Interviewer: The target is a cyclase/dehydrase from Chlorobiaceae: MTPHSGQTPDSLCTRLLKGEITVDLTWLENDTTGVSSAVFIKASAASVWETISDYNNLSKTLPKVVSSRVIQRHDNDVTIEQTGRTGILIFERTVSFVLRAREEKPASIEFHQIEGDFSTYEGHWIIEPLEQYDGCVLHYQATIKPAFFAPAILVSFVQRQDLPGVMGAHKHQAETLEQSRKQRS

The starting minibinder is: SEERERLRQGFLKAIYEIRDRYRSVSPGDVEERERLRSLLLFSLAIFRLYPRNEEEFQEAREVVREALQ

The predicted pose of the binder on its target:
Amino acid sequence: MTPHSGQTPDSLCTRLLKGEITVDLTWLENDTTGVSSAVFIKASAASVWETISDYNNLSKTLPKVVSSRVIQRHDNDVTIEQTGRTGILIFERTVSFVLRAREEKPASIEFHQIEGDFSTYEGHWIIEPLEQYDGCVLHYQATIKPAFFAPAILVSFVQRQDLPGVMGAHKHQAETLEQSRKQRS
Amino acid sequence: SEERERLRQGFLKAIYEIRDRYRSVSPGDVEERERLRSLLLFSLAIFRLYPRNEEEFQEAREVVREALQ
């Protein structure tokens, strides 16, 4: 089975069930970086959805998000203003951007920047239920190019450094929410 | 490995690109010059992990040293 269909192969699924957070990077044309990440979350799709779509609280949940707020919502189309820090070691840069997101609850969020500090920033989140394991795989994919000068290899290295924290934070928050729901029932 | 070779080539290319940008930025743009200096030193530090041999690393180090003089 090839992963091009969006399904998680058996070997990857084993790694994810053991708690691995995967990060895969590609170098694209014109110093643009492609990034993919996945993590297994022992929570319902509904709990995972509530976590990743809680845009106004991402600064409390995710590392390196300084602020995040919904500035407009029309049905499944959401506009989000966000400020974050990017970089590693002694040099971090603050970036700001406005995203437009299209939601397909509880399965996916597709987004792209409409204004901000990137030349290219677009991607998606996908929630893949794994019923036999009482959980989901959360998939992230993005295409990234800063508007400021940064070689793609450096952007890739920063993404490899930062993504496990982001994915892990979503995992932790969603599993905490799931446990709270089970205790109230 | 193929991944190691891609990182070697990528960071080596990045060193030359940053060096060229550093040389072209206005001396008065202190913030950008400091940023580029930091990127250049960081790129060299990571490249230390991947050179084909010691000679290749020393050549990259010399490129950085000359740029930052």

Designer: All structures and binding effects here are inferred by computation, not measured.

Interviewer: Do the binder mutations S38A and L39F strengthen or weaken the predicted complex?

Designer: Neither, so the starting design remains the current lead. On the binder's second helix, A38 rests against target F91 as serine does. F39 settles against target L154, which leucine only grazes, but the pair brings no net gain.

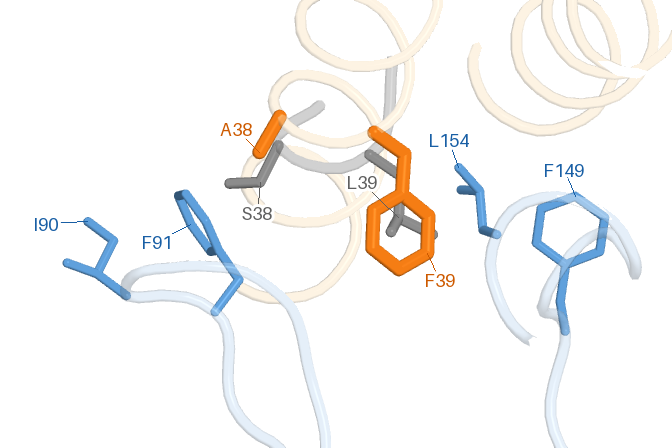
L39F and S38A, with old side chains in gray, new ones in orange, and target I90, F91, F149 and L154 in blue. Throughout, dashed lines are the polar contacts of just the one model drawn; only those that persist from model to model count as bonds in the text.

Interviewer: Is predicted binding better after A14R and R35I, or not?

Designer: It's far worse, and the mutant has no reliable placement. In the lead, binder A14 sits against target P151, while binder R35 touches target F91 and hydrogen-bonds to the F149 backbone. Crowding at 14 or losing that bond could be responsible.

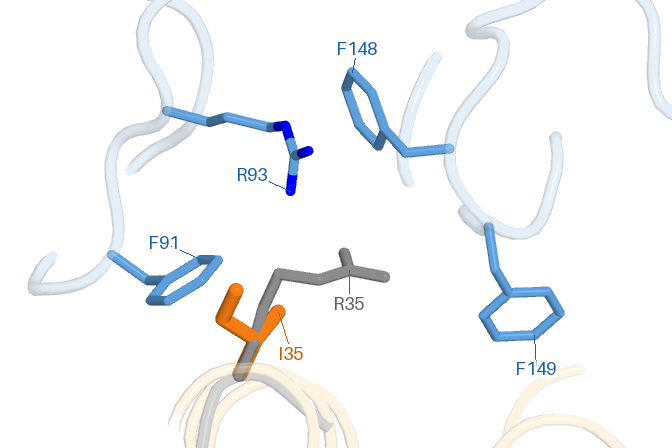
R35I, laid onto the earlier design's pose, with target F91, R93, F148 and F149.

Interviewer: Do E17W and L39Y reduce the binder's modelled hold?

Designer: Yes, they reduce it. W17 meets target D31, F149 and P151, and Y39 hydrogen-bonds to the F149 backbone. But binder R35 loses its bond to that backbone, and binder A14 leaves P151. The larger rings may displace their neighbours.

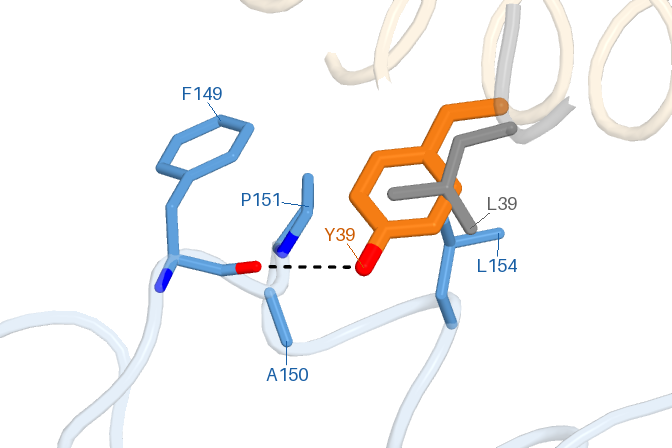
L39Y with target F149, A150, P151 and L154.

Interviewer: Does L39M strengthen or weaken the complex?

Designer: It's predicted to strengthen it, and this mutant becomes the current lead. Leucine only brushes target F149 and L154, whereas methionine nestles among F91, F149, P151 and L154. Its flexible, unbranched chain probably suits this hydrophobic hollow. Elsewhere, binder K13 and E32 gain salt bridges to target D31 and R93 respectively, and binder S38 reaches target I90.

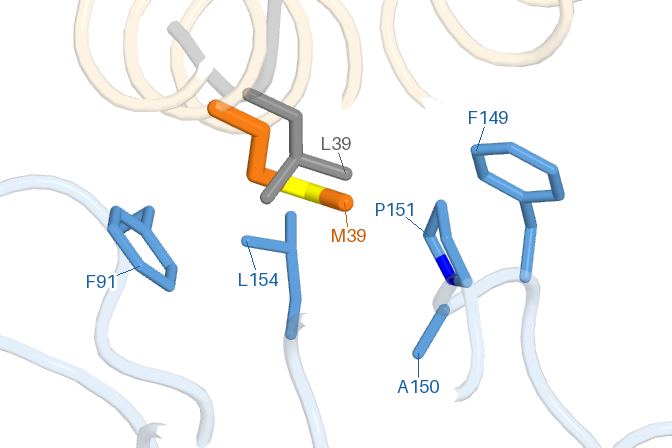
L39M with target F91, F149, P151 and L154.

Interviewer: Is binding better after F11M, R21Y and I46L?

Designer: No, it's computed to be worse. M11 keeps target I153, L154 and F157, Y21 keeps F149, and L46 engages F157 more fully. However, binder E32 loses its salt bridge, binder R35 leaves target F91, and binder M39 leaves target P151. No single mutation can be blamed.

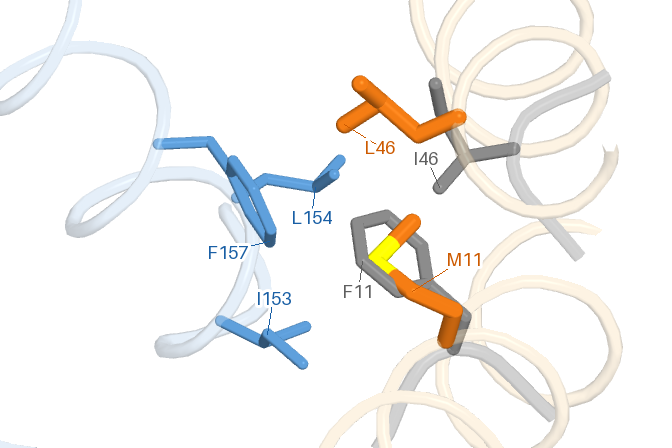
F11M and I46L with target I153, L154 and F157.

Interviewer: Does I18F loosen the hold?

Designer: Yes, the predicted hold is far weaker, with no dependable bound structure. In the lead, I18 on the first helix fits against target F149 and P151. A rigid phenyl ring is probably too bulky there.

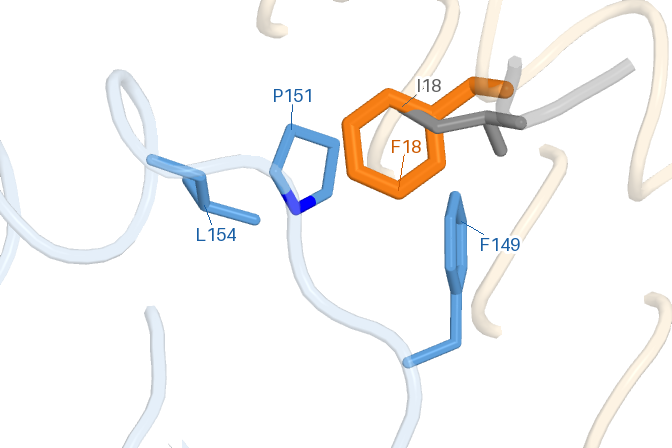
I18F with target F149, P151 and L154.

Interviewer: Does K13Q make the complex stronger or weaker?

Designer: Neither, by prediction, so the lead keeps K13. Glutamine gives up the salt bridge to target D31. Meanwhile, binder E17 no longer sits near that like charge, and binder E3 pairs with target R160, which may compensate.

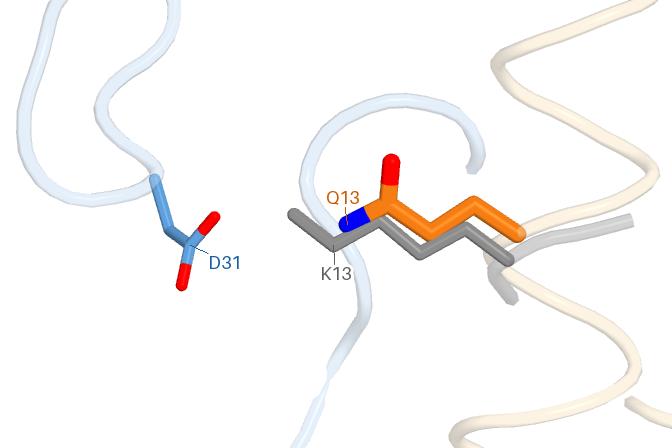
K13Q with target D31.

Interviewer: Is binding better after F11W and R21K, or not?

Designer: Better, the model says, and both join the current lead. W11 covers the same target I153, L154 and F157 as phenylalanine, and K21 lies against target F149 as arginine does, while binder S38 loses target F91. Tryptophan's broader ring may bury more hydrophobic surface, but the mutations aren't separated here.

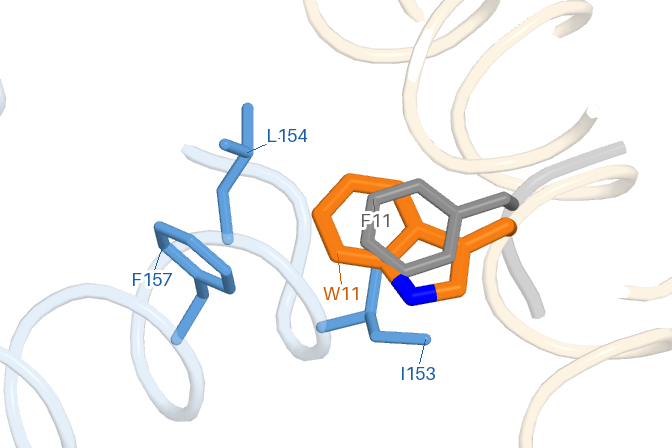
F11W with target I153, L154 and F157.

Interviewer: Do G10F, E17L and M39I reduce the hold?

Designer: Yes, the computed hold drops sharply, leaving no trustworthy pose. In the lead, G10 skims target I153, E17 lies near target D31, and M39 contacts target F91, F149 and L154. Branched isoleucine may fit methionine's space poorly, though either other mutation could contribute.

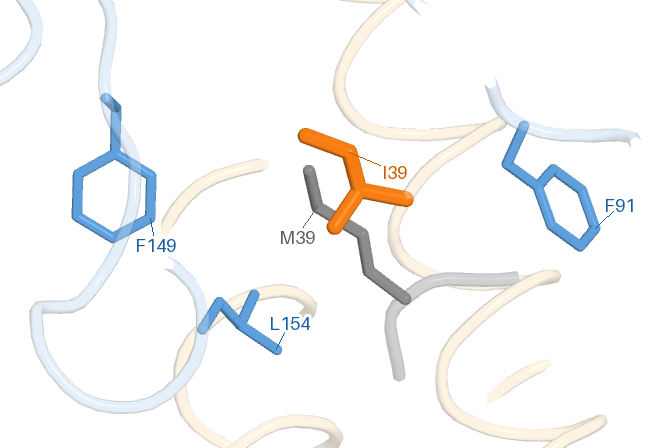
M39I with target F91, F149 and L154.

Interviewer: Does K13H strengthen or weaken the complex?

Designer: It does neither in the model, and the lead stands. Histidine makes no lasting target contact, and binder M39's helix loses the touch of I46 on target F157. As with glutamine, the salt bridge to target D31 seems dispensable.

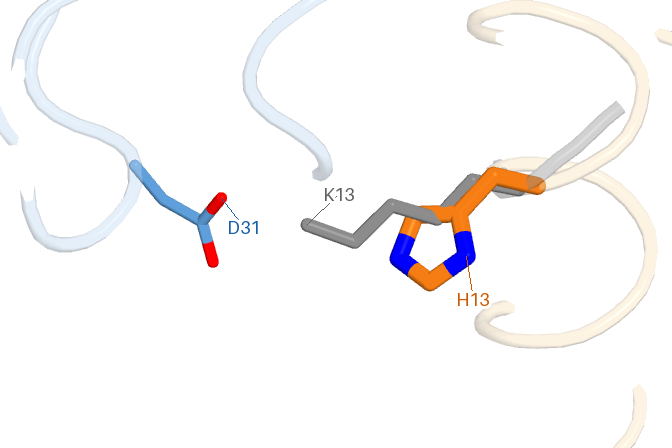
K13H with target D31.

Interviewer: Does binding improve with A14S, E17N and I18V?

Designer: No, it's predicted to worsen. S14 still meets target P151, and V18 still meets F149 and P151. N17 removes the like charge near target D31 and just grazes F149. The contacts don't explain the loss, though polar serine and smaller valine may suit this nonpolar patch less well.

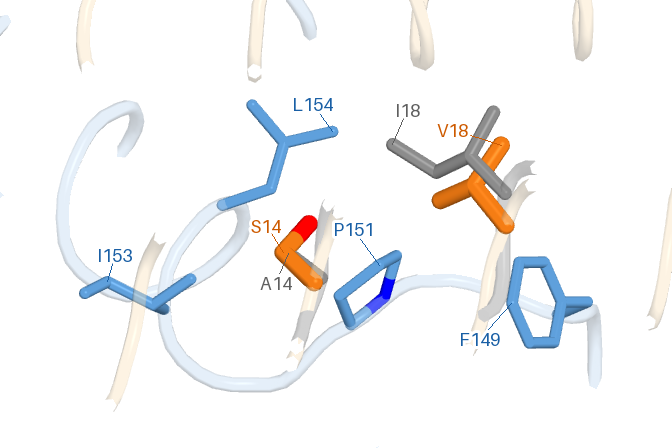
I18V and A14S with target F149, P151, I153 and L154.

Interviewer: Do G10M, S38A and I46M reduce the hold?

Designer: No, the modelled hold becomes firmer, and this is now the current lead. Where glycine hardly reaches target I153, M10 lies against both I153 and W27. A38 adds target F91 to serine's contact with I90, and M46 keeps target F157. Broader hydrophobic coverage plausibly helps, but the credit belongs to the group.

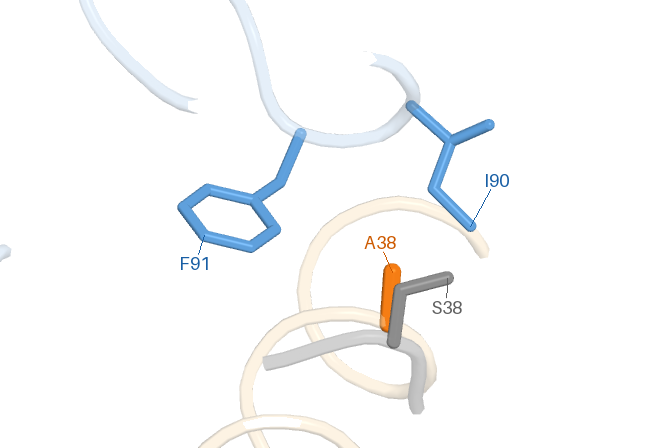
S38A with target I90 and F91.

Interviewer: Do K13Q, K21R and A38S strengthen or weaken the complex?

Designer: They're expected to weaken it. Q13 drops the bridge to target D31, R21 keeps target F149, and S38 retains target I90 but loses F91, while binder F42 gains I90. Since K13Q alone is neutral in an earlier lead, suspicion falls on positions 21 and 38.

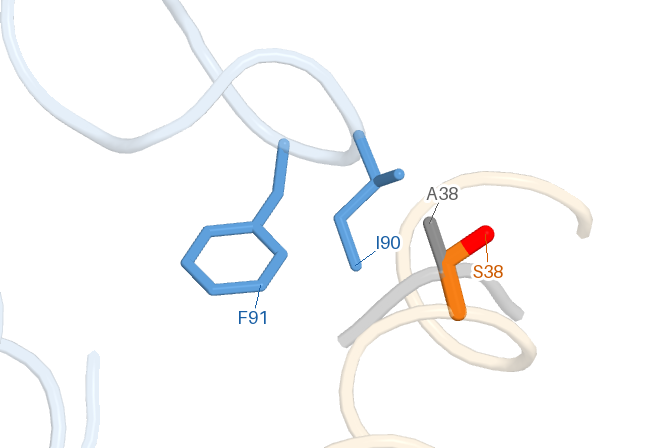
A38S with target I90 and F91.

Interviewer: Is binding better after A14E and L36K?

Designer: No, it's predicted to be far worse, and the binder can't be placed with confidence. In the lead, A14 and L36 touch target P151 and F149 respectively. Burying charges against those nonpolar residues is probably costly.

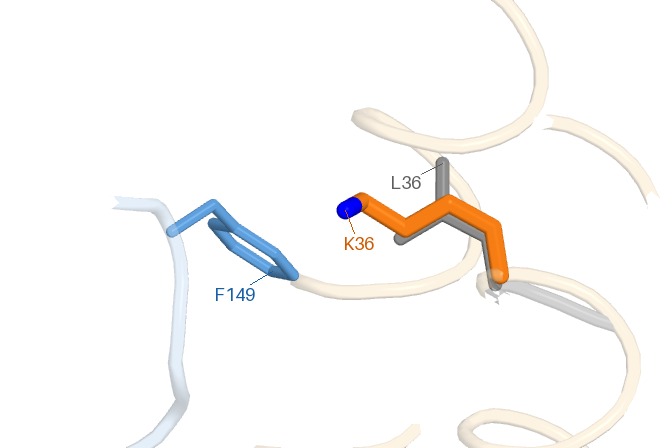
L36K, laid onto the earlier design's pose, with target F149.

Interviewer: Does W11Y loosen the hold?

Designer: Yes, the computed hold is reduced. Tyrosine keeps target I153 but loses L154 and F157, although binder M39 regains target P151. The smaller ring, with its polar hydroxyl, apparently covers this patch less well.

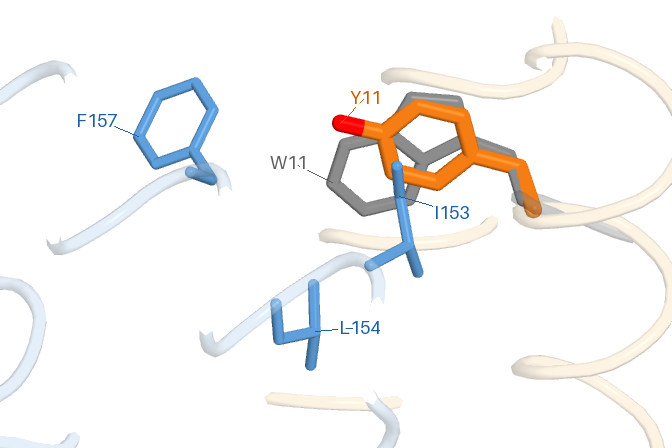
W11Y with target I153, L154 and F157.

Interviewer: Which design is best overall?

Designer: The one carrying G10M, F11W, R21K, S38A, L39M and I46M. Its interface is confidently modelled, and it's predicted to bind far better than the start: SEERERLRQMWLKAIYEIRDKYRSVSPGDVEERERLRAMLLFSLAMFRLYPRNEEEFQEAREVVREALQ

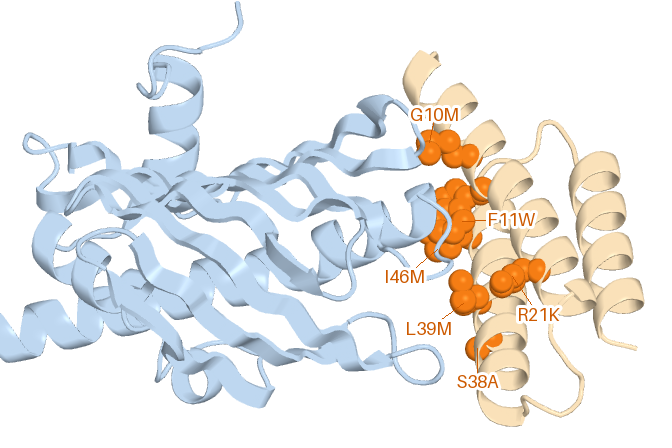
The final complex, with the target pale blue, the binder pale orange, and side chains that differ from the start as orange spheres.

Interviewer: What does this target want from a binder?

Designer: The predictions favor close hydrophobic packing on the target's loop residues F91, F149 and P151 and its helical I153, L154 and F157. Single mutations give the clearest preferences on the binder: flexible methionine over leucine at 39, tryptophan over tyrosine at 11, and isoleucine over phenylalanine at 18. Grouped mutations suggest, less firmly, small alanines at 14 and 38, leucine at 36, methionines at 10 and 46, lysine at 21 and arginine at 35. Binder F42 also lines the interface but is never varied, while the salt bridge from 13 appears optional.

The predictions argue against extra bulk at 18 and, more tentatively, against charges at 14 or 36 and branched or aromatic side chains at 39. They favor side chains that fit the available space without disturbing their neighbours' contacts.